The target is a C40 family peptidase from Arthrobacter.

Target sequence: MAAAVSYARARVGAPYFYQWGGNGPRGYDCSGLVQQAFASGGISLPRTASAQFYAAQSHVPLSQAQFGDLVFWGEGAGIWHVAIYVGNNTVVNALNPSQGILEVNLANMSGMGALNPLAARF

Starting binder sequence: MSKKEISDYVAEKMAFFKHMGKRIFKALKNLNEKNKKEAKSLIEVFESMFKQFLAFLKEQAKKQ

Every structure and binding effect described here is a computed prediction, not a measurement.

Q: What happens when the binder's second helix takes three replacements: serine 48 to tyrosine, methionine 49 to phenylalanine and phenylalanine 56 to lysine?

A: The variant is predicted to bind more weakly than the start, which remains the running best. Neither settles into a reliable pose, so contacts cannot explain the difference.

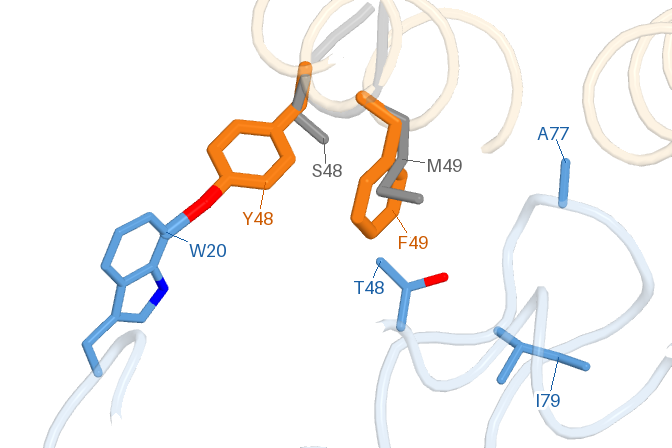
Serine 48 to tyrosine and methionine 49 to phenylalanine near target Trp20 and Ile79, with the old binder overlaid on the new pose (old side chains gray, new orange, target residues blue). Each close-up shows one of several predicted models, with close polar atoms joined by dashes; a bond that most other predictions lack is treated as absent in the text.

Q: What about methionine 49 to tyrosine alone?

A: This design is predicted to bind more tightly and becomes the running best. A defined pose appears, with binder Tyr49 against target Trp20, Asn96 and Pro97, hydrogen bonding to Asn96 and Ser98. An aromatic ring with a polar tip plausibly suits this mixture of rings and polar groups.

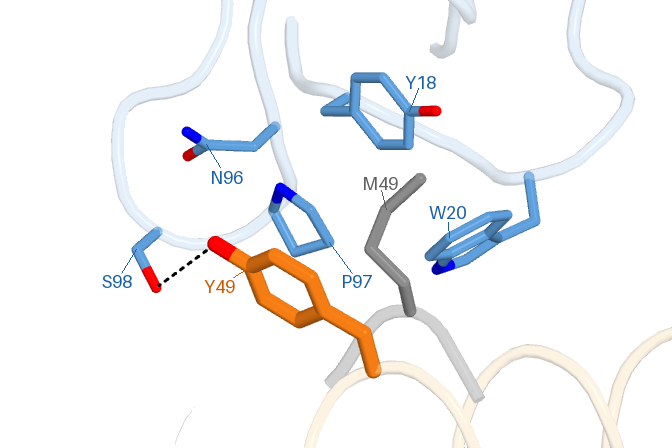
Methionine 49 to tyrosine, with target Trp20, Asn96, Pro97 and Ser98.

Q: In the first helix, what does histidine 19 to tyrosine do?

A: Predicted binding is far weaker. Binder His19 lies against target Trp80 and hydrogen bonds to the backbone of Met112; with tyrosine, the pose becomes uncertain. The longer side chain may be unable to reproduce that arrangement.

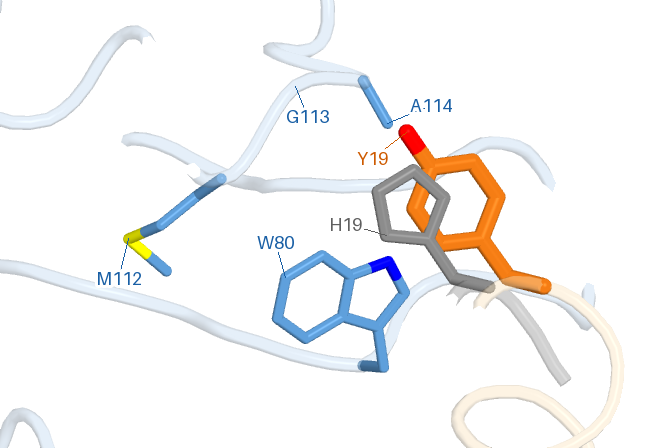
Histidine 19 to tyrosine, with target Trp80 and Met112.

Q: How does phenylalanine 16 to asparagine fare?

A: It is expected to bind much more weakly. Binder Phe16 rests on target Trp80, and the variant has no dependable pose. A small amide probably covers the indole ring less well than phenylalanine does.

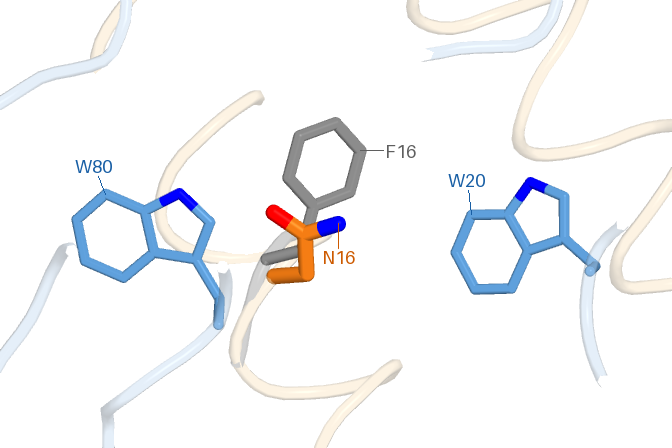
Phenylalanine 16 to asparagine, with target Trp20 and Trp80.

Q: Suppose one round combines tyrosine 9 to histidine, phenylalanine 16 to valine and histidine 19 to tryptophan?

A: The combination is predicted to bind far more weakly. Binder Tyr9 ordinarily touches and hydrogen bonds to target Gly21 and Asp29, while Phe16 and His19 share the target's Trp80. No clear pose survives, and the blame cannot be assigned to any one replacement.

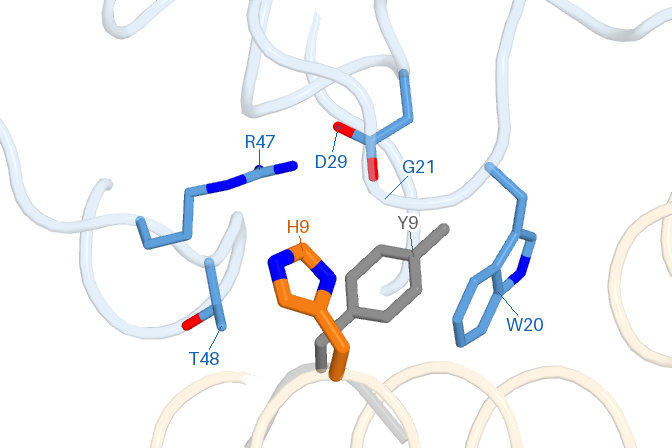
Tyrosine 9 to histidine, with target Trp20, Gly21 and Asp29.

Q: What comes of shortening an acid, glutamate 12 to aspartate?

A: Tighter binding is predicted, and this becomes the running best. Binder Glu12 touches target Trp80 and hydrogen bonds to the Ala49 backbone. Asp12 gives up Trp80 but keeps that bond and adds bonds to the backbone and side chain of target Ser50. The shorter acid seems better placed at the start of this target helix, where backbone NH groups are typically free.

Elsewhere, binder His19 gains target Gly113, while binder Phe17 leaves target Trp20 and binder Tyr49 loses its bond to target Ser98.

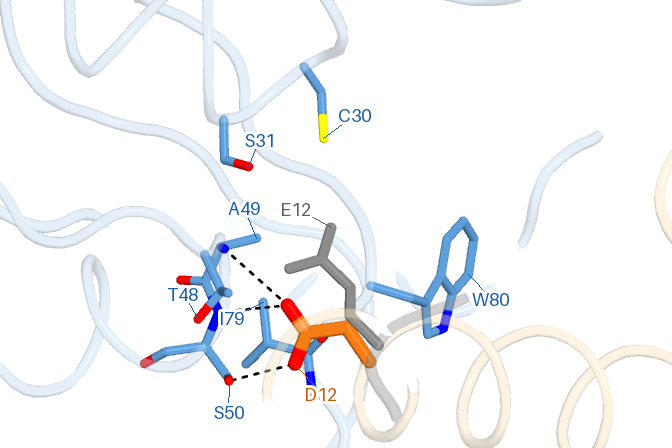
Glutamate 12 to aspartate, with target Ala49, Ser50 and Trp80.

Q: With Asp12 in place, how does phenylalanine 16 to asparagine do?

A: Again the variant is predicted to bind far more weakly. The binder's ring against target Trp80 is gone, and the pose is unresolved even with Asp12 present.

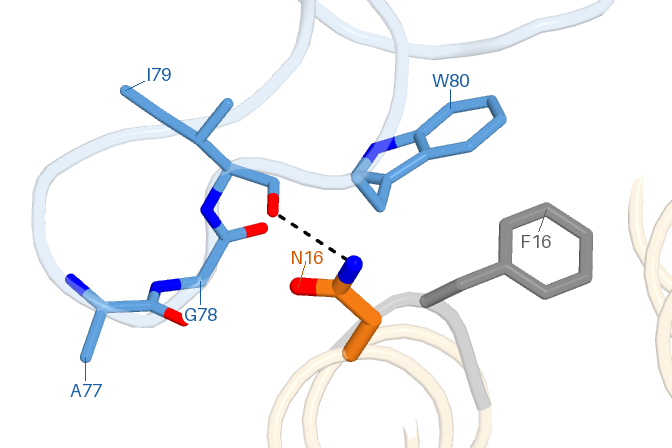
Phenylalanine 16 to asparagine, with target Ile79 and Trp80.

Q: And lengthening an acid, aspartate 8 to glutamate?

A: The design is computed to bind more tightly, making it the running best. Both residues touch target Thr48, so the local contact explains little. Binder Met1 now reaches target Arg47, and binder Lys13 hydrogen bonds to the target's Trp80 backbone, suggesting a small shift in how the helix sits.

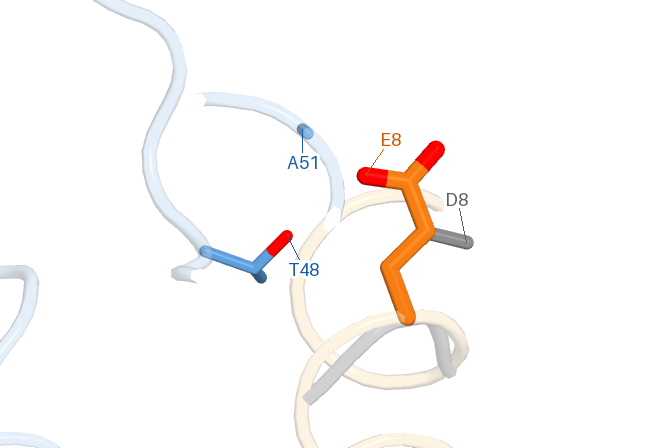
Aspartate 8 to glutamate, with target Thr48 and Ala51.

Q: What follows from alanine 15 to lysine?

A: Much weaker binding is predicted. Binder Ala15 sits against target Gly78, whereas the lysine variant cannot be placed with confidence. This close approach to a loop probably leaves little room for a long, charged side chain.

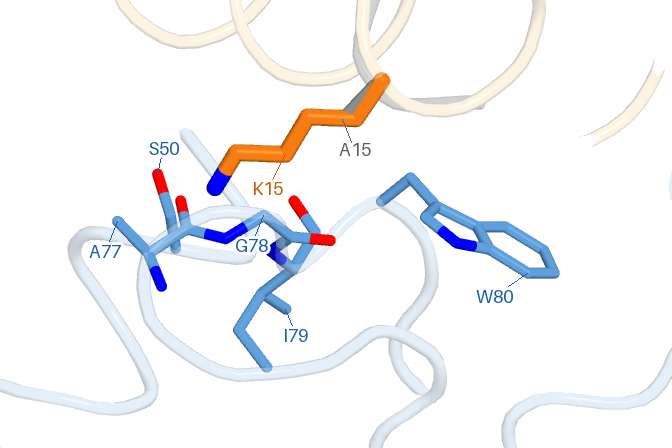
Alanine 15 to lysine, overlaid on the earlier design's pose, with target Gly78 and Trp80.

Q: What is the effect of tyrosine 9 to isoleucine?

A: This variant is expected to bind far more weakly. Binder Tyr9 hydrogen bonds to target Asp29 and the Gly21 backbone; with isoleucine, no firm pose emerges. Isoleucine is greasy but lacks the reach and hydroxyl that this spot appears to need.

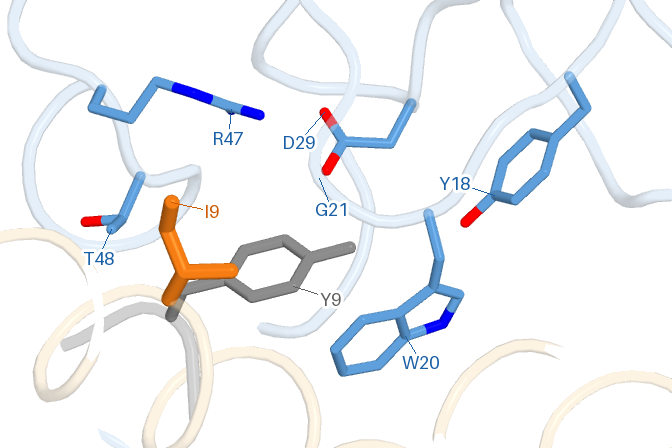
Tyrosine 9 to isoleucine, with target Gly21, Asp29 and Thr48.

Q: How do lysine 13 to glutamine, lysine 29 to alanine and glutamate 47 to lysine work together?

A: The trio is predicted to bind more tightly, and all three enter the running best. Binder Gln13 keeps the lysine's contact with target Trp20 but loses its bond to the Trp80 backbone. Binder positions 29 and 47 make no lasting target contact before or after. The contacts do not account for the gain, and no single replacement can claim it.

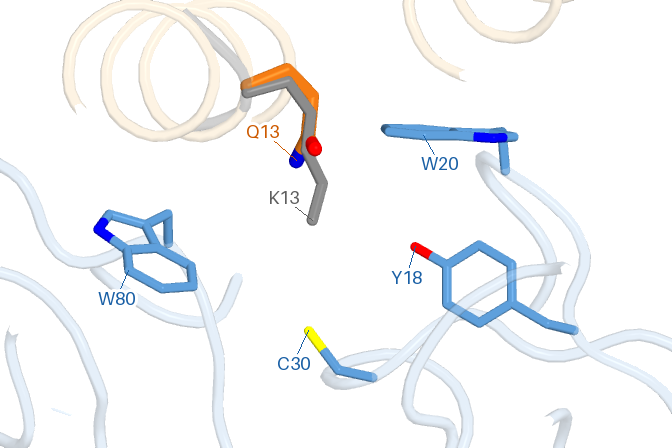
Lysine 13 to glutamine, with target Trp20 and Trp80.

Q: In this background, what does histidine 19 to tyrosine bring?

A: It is predicted to bind more weakly. Binder Tyr19 keeps target Trp80 and Gly113, adds Glu75 and Ala114, and moves its backbone hydrogen bond from Met112 to Ala114. Binder Lys22 gains a salt bridge to target Glu75, and binder Arg23 bonds to the target's Met112 backbone.

However, binder Ala15 leaves target Trp80, and binder Tyr49 leaves target Asn96 and Pro97. Accommodating the larger ring apparently costs more than the new contacts return.

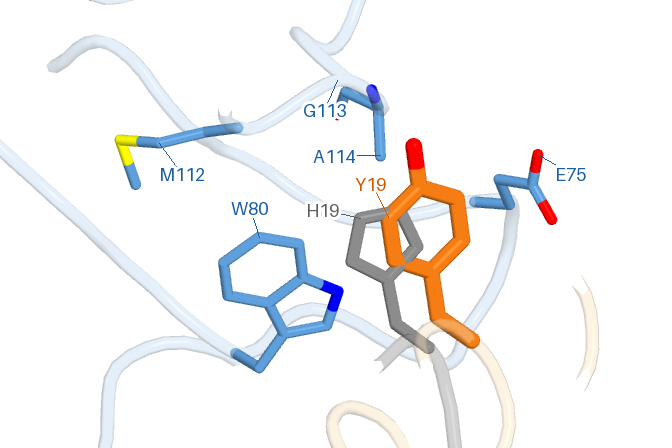
Histidine 19 to tyrosine, with target Glu75, Trp80, Met112 and Ala114.

Q: One helical turn along, what about arginine 23 to tyrosine?

A: Predicted binding weakens. Binder Arg23 hydrogen bonds to the backbone of target Gly111 and lies against Met112, while tyrosine only grazes these and Gly113. Binder Phe16 gains target Trp20 and binder Tyr49 regains target Ser98, but a long, flexible donor seems to suit this edge better.

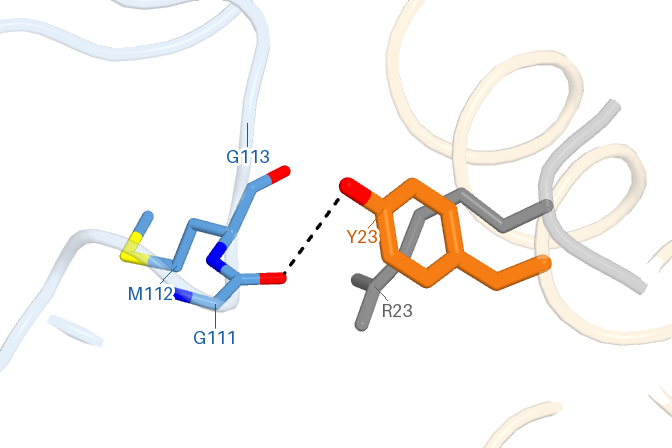
Arginine 23 to tyrosine, with target Gly111, Met112 and Gly113.

Q: Where does tyrosine 49 to glutamate lead?

A: To far weaker predicted binding. Binder Glu49 touches and hydrogen bonds to target Trp20 but loses the tyrosine's contacts with Asn96 and Pro97, and binder Ala15 slips off target Trp80. One hydrogen bond seems a poor trade for the ring's broad surface.

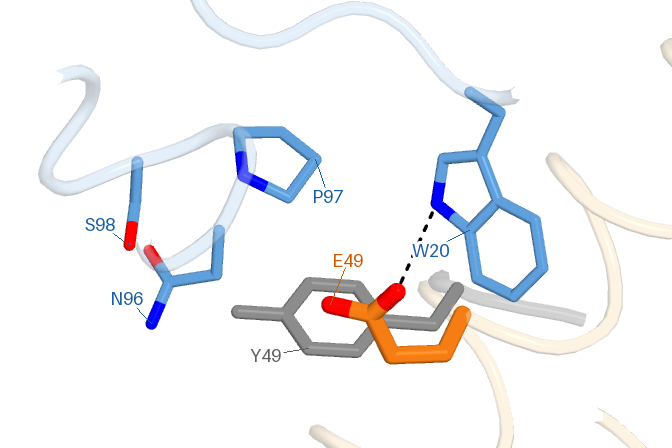
Tyrosine 49 to glutamate, with target Trp20, Asn96 and Pro97.

Q: What does valine 45 to isoleucine do?

A: Predicted binding is about the same, and the running best keeps valine. Neither side chain holds a contact with the target, which fits an extra carbon mattering little.

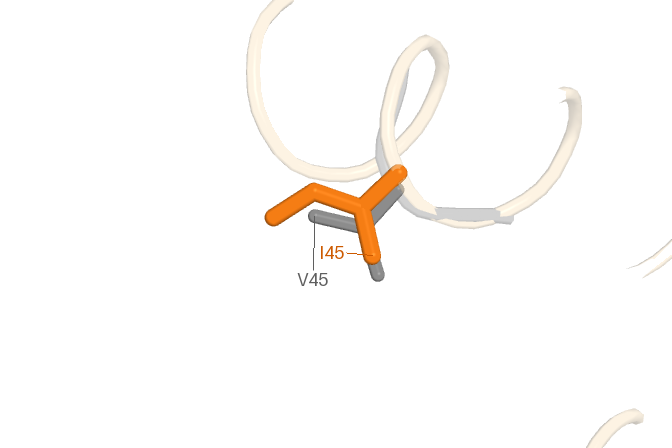
Valine 45 to isoleucine, with no target residue near enough to draw.

Q: How does tyrosine 9 to isoleucine fare in the current running best?

A: Once more, the variant is predicted to bind far more weakly. Binder Tyr9 now touches target Trp20 and Thr48 while keeping its bonds to Gly21 and Asp29. Without it the pose is again uncertain, suggesting that it anchors the helix.

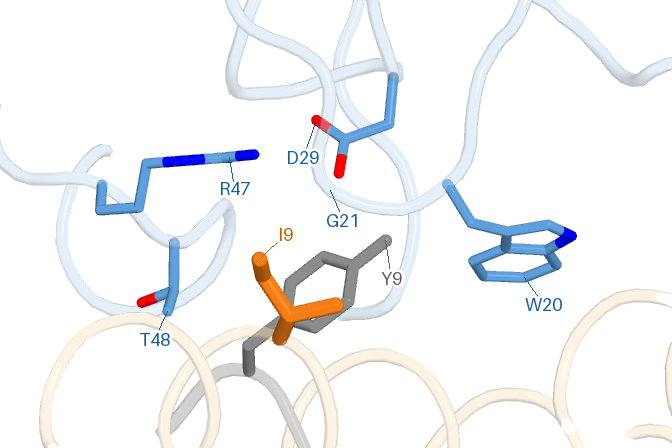
Tyrosine 9 to isoleucine, with target Trp20, Gly21, Asp29 and Thr48.

Q: What if phenylalanine 16 to asparagine, histidine 19 to tyrosine and leucine 28 to isoleucine come together?

A: The result is expected to bind more weakly. Binder Asn16 still touches target Trp80. Binder Tyr19 touches Trp80 and Ala114 but loses the target's Gly113 and the Met112 bond, and position 28 remains out of contact. Binder Tyr49 regains target Ser98, while binder Met1 leaves target Arg47. A pose can evidently persist without Phe16, though the replacements' effects cannot be separated.

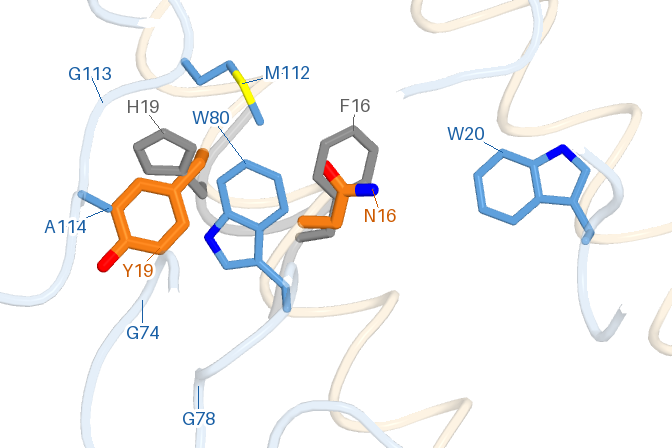
Histidine 19 to tyrosine and phenylalanine 16 to asparagine, with target Trp80, Met112 and Ala114.

The best design overall carries Glu8, Asp12, Gln13, Ala29, Lys47 and Tyr49. It has a confidently modelled interface and is predicted to bind far more tightly than the start.

Final binder sequence: MSKKEISEYVADQMAFFKHMGKRIFKALANLNEKNKKEAKSLIEVFKSYFKQFLAFLKEQAKKQ

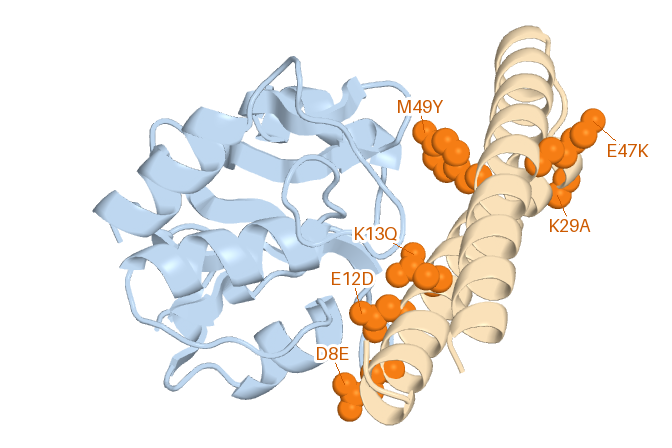
The final complex, with the target pale blue, the binder pale orange and side chains that differ from the start as orange spheres.

For this target, the predictions favor covering two tryptophans and hydrogen bonding to the backbone around them. Target Trp20 is met by binder Tyr9, Gln13, Tyr49, Gln52, Phe53 and Phe56, and target Trp80 by binder Ala15, Phe16 and His19.

On the binder, they favor tyrosine at 9 to reach target Gly21 and Asp29, and at 49 to span target Trp20, Asn96 and Pro97. They prefer a short acid at 12 for target Ala49 and Ser50, a longer one at 8, a small residue at 15 and an aromatic ring at 16. Histidine at 19 and arginine at 23 supply bonds to the backbone of target Met112 and Gly111.

They disfavor isoleucine at binder position 9, lysine at 15, asparagine at 16, tyrosine at 19 or 23, and glutamate at 49, even where a replacement brings new contacts of its own.